Designing a minibinder against a C40 family peptidase

The target is a C40 family peptidase from a Bacillota bacterium.

Target sequence: MEQNKGKEIARQFLGIPYRHGGRDSTGLDCLGLVYLFYKKLEIEIPTDDGRPYTTDWYKTDPERFVRGLLQVGRGINLNTEQLQPFDLVYFRVGGAVTHAGVMVDHRSFLHVMTGQSVRITPLNLAWKRRLRGARRLR

Starting binder sequence: NKNKEVNAELLAKFKKLFRSFMDEVGKSDEDLENSIFSDVDERAEKIDDVDDVLDAIIDVLDDHLDMDLVDEFFNSYGKQLEKRLDELKALLQ

Folding the sequences together gives this model.
Amino acid sequence: MEQNKGKEIARQFLGIPYRHGGRDSTGLDCLGLVYLFYKKLEIEIPTDDGRPYTTDWYKTDPERFVRGLLQVGRGINLNTEQLQPFDLVYFRVGGAVTHAGVMVDHRSFLHVMTGQSVRITPLNLAWKRRLRGARRLR
Amino acid sequence: NKNKEVNAELLAKFKKLFRSFMDEVGKSDEDLENSIFSDVDERAEKIDDVDDVLDAIIDVLDDHLDMDLVDEFFNSYGKQLEKRLDELKALLQ
Repeated sequence: MEQNKGKEIARQFLGIPYRHGGRDSTGLDCLGLVYLFYKKLEIEIPTDDGRPYTTDWYKTDPERFVRGLLQVGRGINLNTEQLQPFDLVYFRVGGAVTHAGVMVDHRSFLHVMTGQSVRITPLNLAWKRRLRGARRLR
Repeated sequence: NKNKEVNAELLAKFKKLFRSFMDEVGKSDEDLENSIFSDVDERAEKIDDVDDVLDAIIDVLDDHLDMDLVDEFFNSYGKQLEKRLDELKALLQ
């Protein structure tokens, strides 16, 4: 059955530690996790715009992250549509859109942040308010 | 004005819930809590829409606390805070 497929795929990544620029099982950043998640679904997405993400990239180009995400899938109008499993979600954290994850069911998303390991997190009140948009790749 | 009164009510609810939360998890810290509360008060002075006050609360917590602790607070008390927000918005109708 395809029920809980998002959580089944996510389980393969749980516990991998954060590593800035990480793209493998020894460490991931949020974009690396998103890239590898969709690869399990046979969906190829760009991992970056060809330039490295420094730790303070957002201070000089705060819209850079969003520009990359807008090239992927179709936009979800959060005022009129509901999030679904496999939607790409992105969030404002620390003054700019700097974070992304993948919905694994209708209420929670897979992601990884600095100082943490890959986990599934419920869209609680704070994450709902941080949410700036979503993309649907299929 | 009425918007400022509503904003103050949301802040009061947040402060009560946050002190209870920090006590519950054994992390009470009067200086930290007062610093957080001063920062939310300062931001709220420039805000008309109570929904934006909630965003300011989140931003201030993100500035002072590890994300794990912020998530614990909202997982535990987010529904109560959201309920209060909805009640206050209804008063503005």

Nothing here is measured in a lab: structures and outcomes alike are computed predictions.

1. Problem: With the starting binder as the reference, determine whether predicted binding rises after Asn75His. Solution: No, it falls. Asn75, on binder helix 4, hydrogen-bonds to target Asn124, whereas histidine finds no lasting partner. The small amide probably suits this spot better than a ring does, and Asn75 stays.

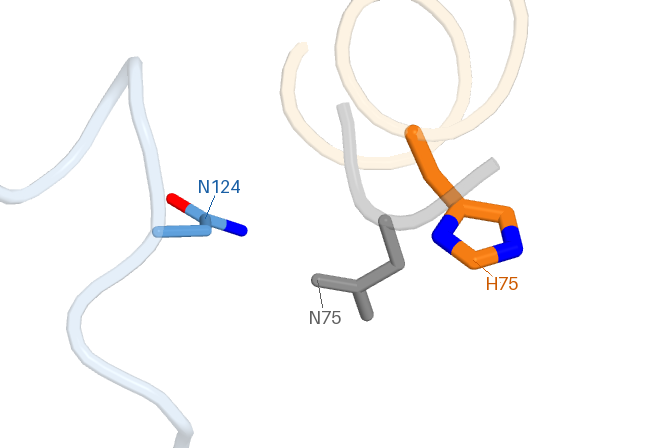
Asn75His beside target Asn124, with the old side chain gray, the new one orange and the target blue. Here and below, any dashes link polar atoms that lie close in one sampled model; only those that persist from model to model count as bonds in the text.

2. Problem: State how Asp55Gln/Glu82Gln alters the interaction with the target. Solution: The predicted interaction is greatly diminished. On binder helix 3, Asp55 forms a salt bridge with target Arg129, which neutral glutamine only grazes. On helix 4, residue 82 rests against target Leu125 either way. The lost charge pair is a plausible cause, but the mutations are not tested separately. Both are dropped.

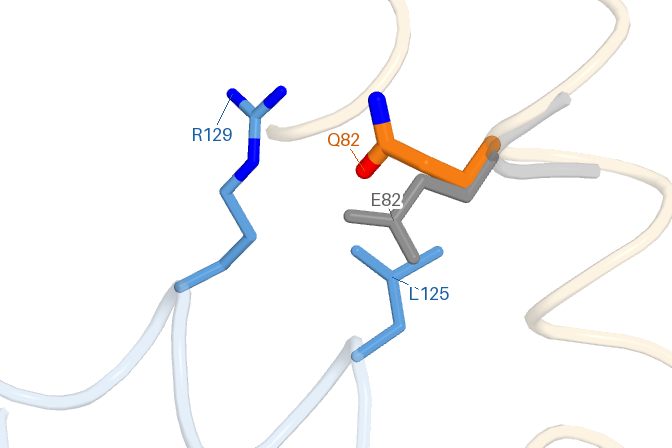
Glu82Gln with target Leu125 and Arg129.

3. Problem: Relative to the reference, would Met67Leu be expected to raise or lower binding? Solution: Neither; predicted binding is about the same. Met67, on binder helix 4, lies against target Met113, Trp127 and Arg130. Leucine trades the Trp127 contact for target Val93, suggesting that another hydrophobic side chain can serve here. The reference keeps Met67.

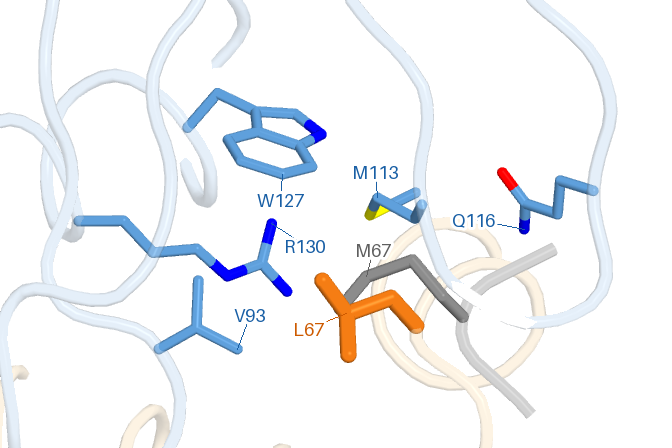
Met67Leu among target Val93, Met113, Gln116, Trp127 and Arg130.

4. Problem: Say what Ile58Ala does to affinity for the target. Solution: It sharply lowers predicted affinity. Ile58, on binder helix 3, nestles against target Ala126 and Arg129. The variant cannot be placed reliably on the target, so its contacts are unknown, but a lone methyl group probably leaves too much space unfilled. Ile58 stays.

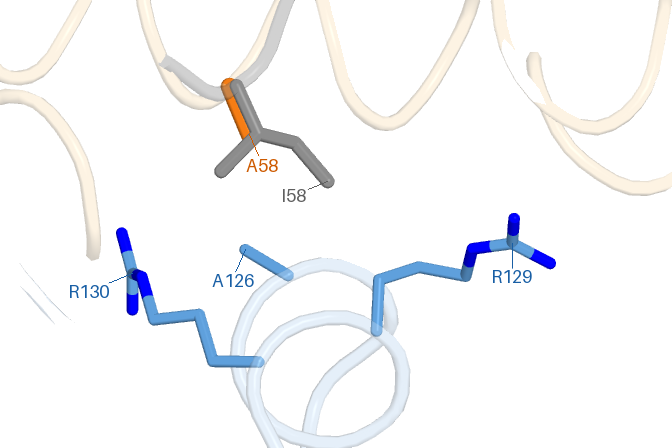
Ile58Ala laid onto the reference pose, with target Ala126, Arg129 and Arg130.

5. Problem: Is the Asp51Glu variant predicted to bind more strongly? Solution: Yes, stronger binding is predicted. At this site on binder helix 3, both acids make a salt bridge and a backbone hydrogen bond with target Arg129. Glutamate's extra reach may ease the pairing, though the unchanged contacts do not explain the gain. This design becomes the reference.

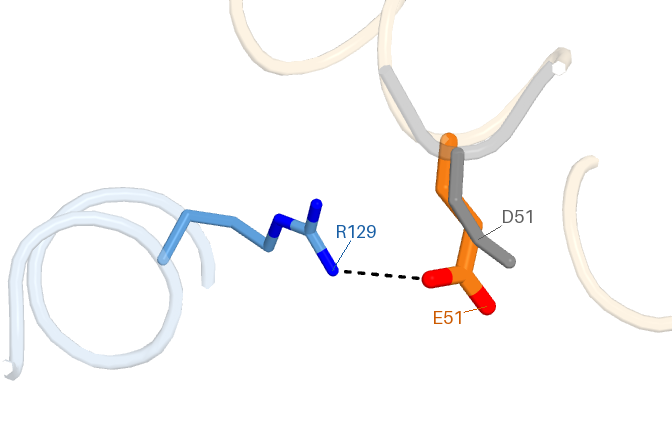
Asp51Glu beside target Arg129.

6. Problem: Determine whether predicted binding rises after Ile58Val. Solution: No, it falls. One carbon shorter, valine still meets target Arg129 but exchanges target Ala126 for Arg130. Together with the alanine result, this suggests that the site needs isoleucine's full bulk. The mutation is dropped.

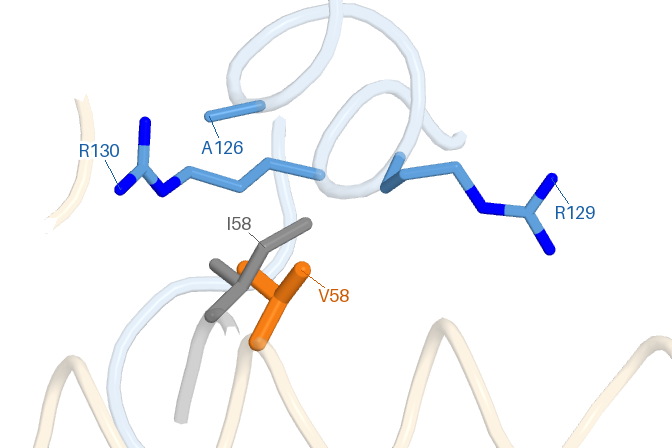
Ile58Val with target Ala126, Arg129 and Arg130.

7. Problem: State how Glu45Ala alters the interaction. Solution: It leaves the predicted interaction essentially unaltered. Residue 45 sits on binder helix 2 and has no persistent target contact in either form, which probably explains why its charge is dispensable. The reference is unchanged.

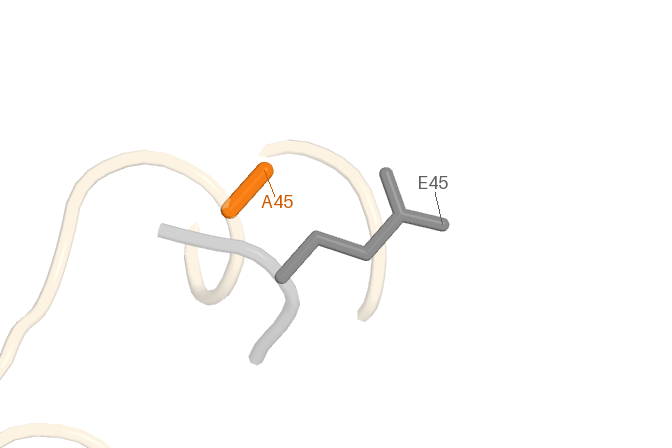
Glu45Ala, with no target residue near enough to draw.

8. Problem: Would Asp55His/Asp71Ala be expected to raise or lower binding relative to the reference? Solution: Lower it, and by a large predicted margin. Binder Asp55 pairs with target Arg129, while Asp71, on helix 4, hydrogen-bonds to target Trp127. Without these two carboxylates, no dependable binding arrangement emerges. Either loss or both could be responsible, and neither mutation is kept.

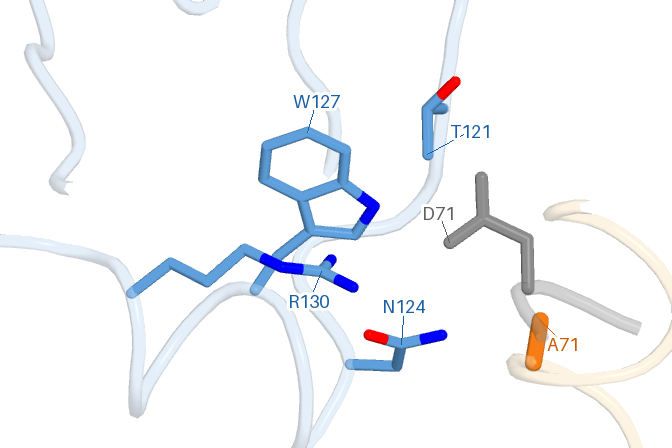
Asp71Ala with target Thr121, Asn124, Trp127 and Arg130.

9. Problem: Say what Asp68Trp does to affinity. Solution: It greatly lowers predicted affinity. Asp68, on binder helix 4, hydrogen-bonds to target Gln116 and forms a salt bridge with target Arg119. Tryptophan instead leans on target Met113 and Gln116, and neighboring binder Met67 shifts from target Arg130 to Val93. The bulky ring may disturb local packing, so Asp68 stays.

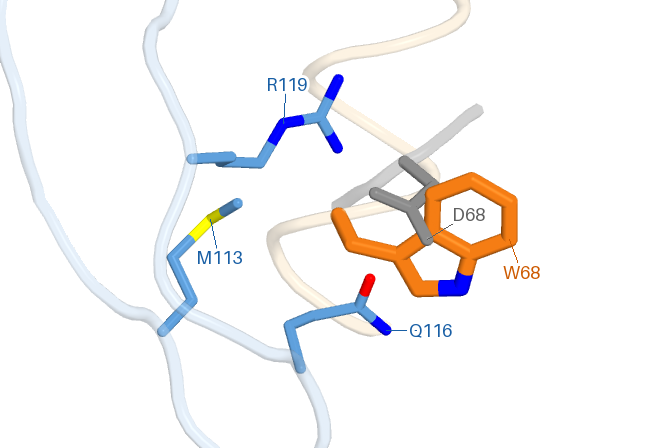
Asp68Trp with target Met113, Gln116 and Arg119.

10. Problem: Is the Asp68Met/Glu82Leu variant predicted to bind more strongly? Solution: No, it is predicted to bind far more weakly. Binder Met68 touches target Gln116 but lacks aspartate's hydrogen bond and salt bridge, while Leu82 keeps the contact with target Leu125. Elsewhere, binder Leu54, Ile58 and Phe74 lose target Leu125, Ala126 and Asn124, respectively. This design alone cannot show which mutation is responsible, and it is set aside.

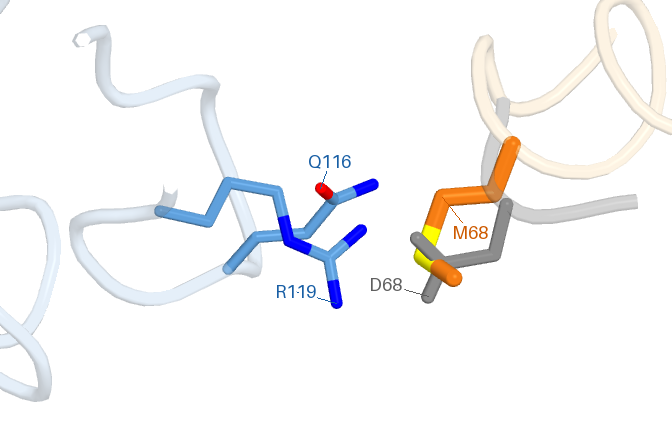
Asp68Met from the double mutant, with target Gln116 and Arg119.

11. Problem: Determine whether predicted binding rises after Asp68Met alone. Solution: No, it stays about flat. Flexible methionine lies along target Gln116 and Arg119, apparently making up for the lost polar bonds. This points to Glu82Leu as the costly mutation in design 10, at least alongside Met68, and to bulk or shape as tryptophan's problem. The reference retains Asp68.

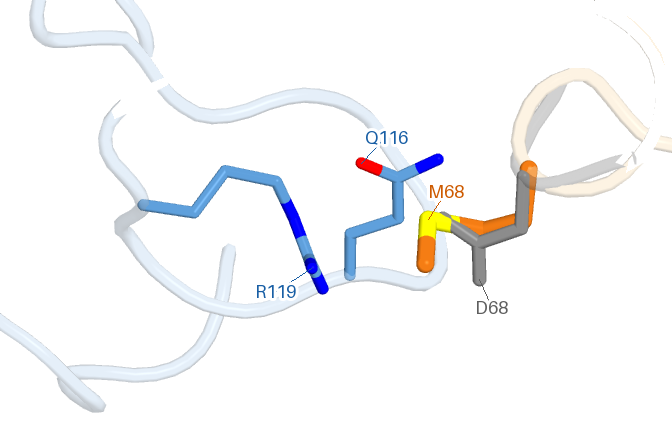
Asp68Met alone, with target Gln116 and Arg119.

12. Problem: State how Asp68Glu/Asp71Ala alters the interaction. Solution: The predicted interaction is severely diminished. In the reference, binder Asp68 engages target Gln116 and Arg119, and Asp71 bonds to target Trp127; the variant's placement is too uncertain to assign contacts. Because position 68 tolerates methionine and design 8 also carries Asp71Ala, suspicion falls on that mutation, although it is not tested alone. Both aspartates stay.

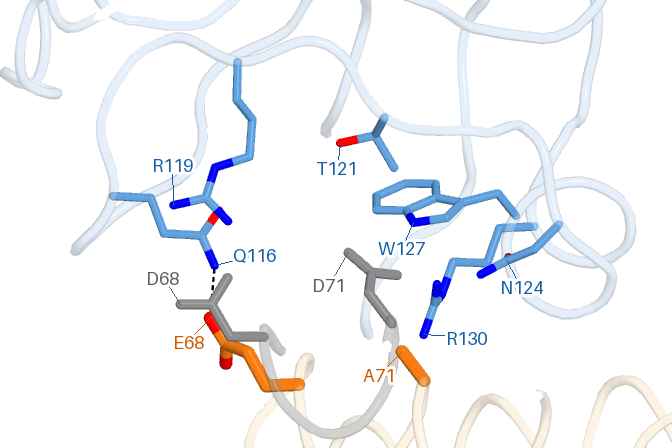
Asp68Glu/Asp71Ala with target Gln116, Arg119, Thr121, Asn124, Trp127 and Arg130.

13. Problem: Relative to the reference, would Phe18Leu/Glu51Asp be expected to raise or lower binding? Solution: It is expected to lower it. Residue 18, on binder helix 1, has no lasting target contact in either form, and Asp51 keeps both bonds to target Arg129. Undoing the gain of design 5 could account for the drop, though Phe18Leu may contribute. The reference stands.

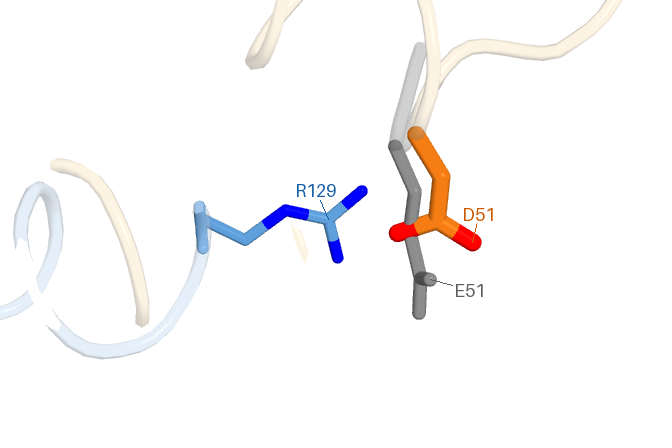
Glu51Asp beside target Arg129.

14. Problem: Say what Gly78Tyr does to affinity. Solution: It lowers predicted affinity steeply. Gly78, on binder helix 4, only brushes target Leu125. Tyrosine presses against that leucine, but binder Leu54 loses it, and binder Asp68 and Phe74 lose their links to target Gln116 and Asn124. The ring probably crowds a close fit, and Gly78 stays.

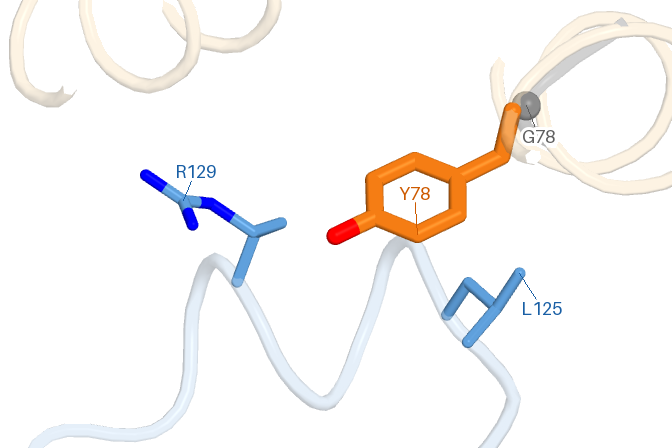
Gly78Tyr with target Leu125 and Arg129, the old binder laid onto the new pose.

15. Problem: Is the Asn75Val variant predicted to bind more strongly? Solution: No, weaker binding is predicted. Valine's nonpolar side chain cannot hydrogen-bond to target Asn124 and holds no other target contact. As with histidine, losing that bond is the likely cost. Asn75 is retained.

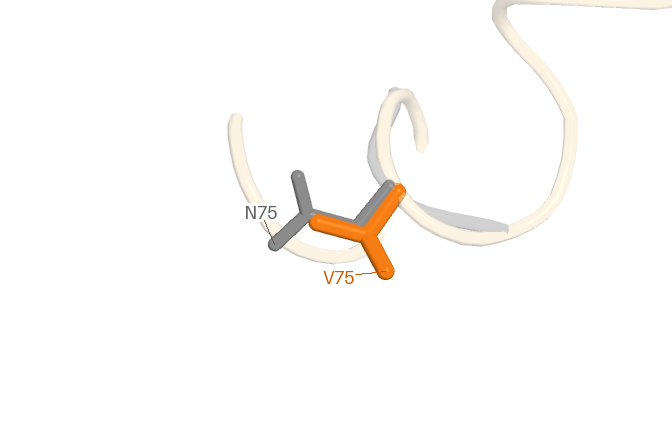
Asn75Val, the old binder laid onto the new pose, with no target residue near enough to draw.

16. Problem: Determine whether predicted binding rises after Arg84Val/Leu85Phe. Solution: Yes, it rises. Neither position on binder helix 4 holds a target contact before or after. However, binder Glu82 gains a salt bridge to target Lys128, while binder Glu51 loses its bridge to target Arg129. The benefit seems indirect, perhaps a shift in how the helix sits, and cannot be assigned to either mutation. Both are kept.

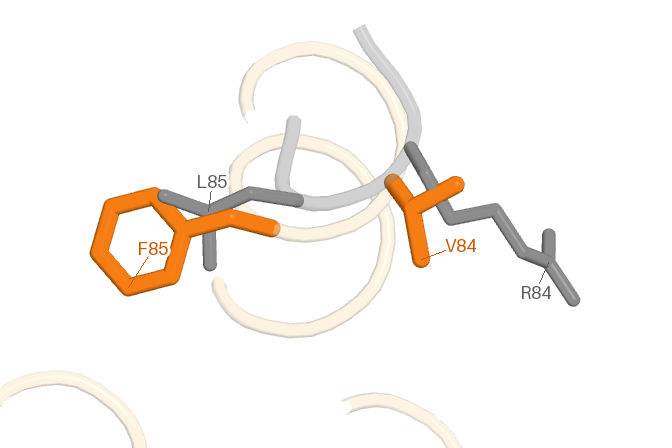
Arg84Val/Leu85Phe, with no target residue near enough to draw.

The best overall is design 16, which carries Asp51Glu/Arg84Val/Leu85Phe and is predicted to bind better than the starting binder.

Final sequence: NKNKEVNAELLAKFKKLFRSFMDEVGKSDEDLENSIFSDVDERAEKIDDVEDVLDAIIDVLDDHLDMDLVDEFFNSYGKQLEKVFDELKALLQ

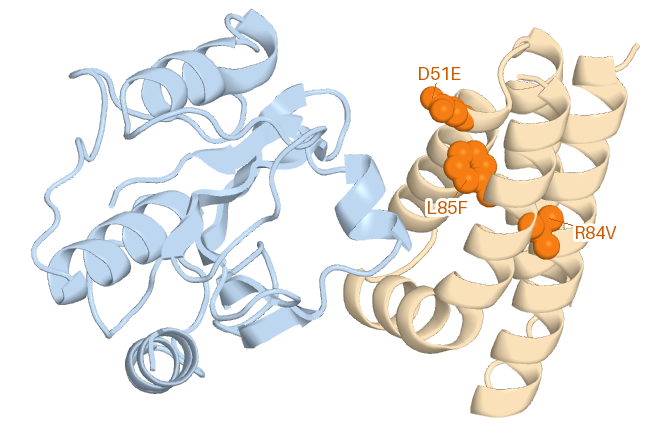
The final complex, with the target pale blue, the binder pale orange and the Asp51Glu/Arg84Val/Leu85Phe side chains as orange spheres.

Against this target, the predictions favor acidic side chains around close hydrophobic packing, presented by binder helices 3 and 4. Binder Asp55, Asp59, Asp62, Asp68 and Glu82 pair with target Arg129, Arg92, Arg130, Arg119 and Lys128, respectively, though Asp59 and Asp62 are never varied. Binder Leu54, Ile58, Phe74 and Leu81 cover the target helix around Leu125 and Ala126, while binder Asp71 and Asn75 hydrogen-bond to target Trp127 and Asn124. Binder position 67 accepts methionine or leucine, and 68 accepts aspartate or methionine. Glu51 and the Val84/Phe85 pair are favored for reasons the contacts leave unclear.

The predictions argue against shrinking binder Ile58, replacing Asn75 with a residue that loses its hydrogen bond, or putting a large aromatic ring at 68 or 78. They also favor keeping the acids at 55, 71 and 82, although that evidence comes from paired mutations.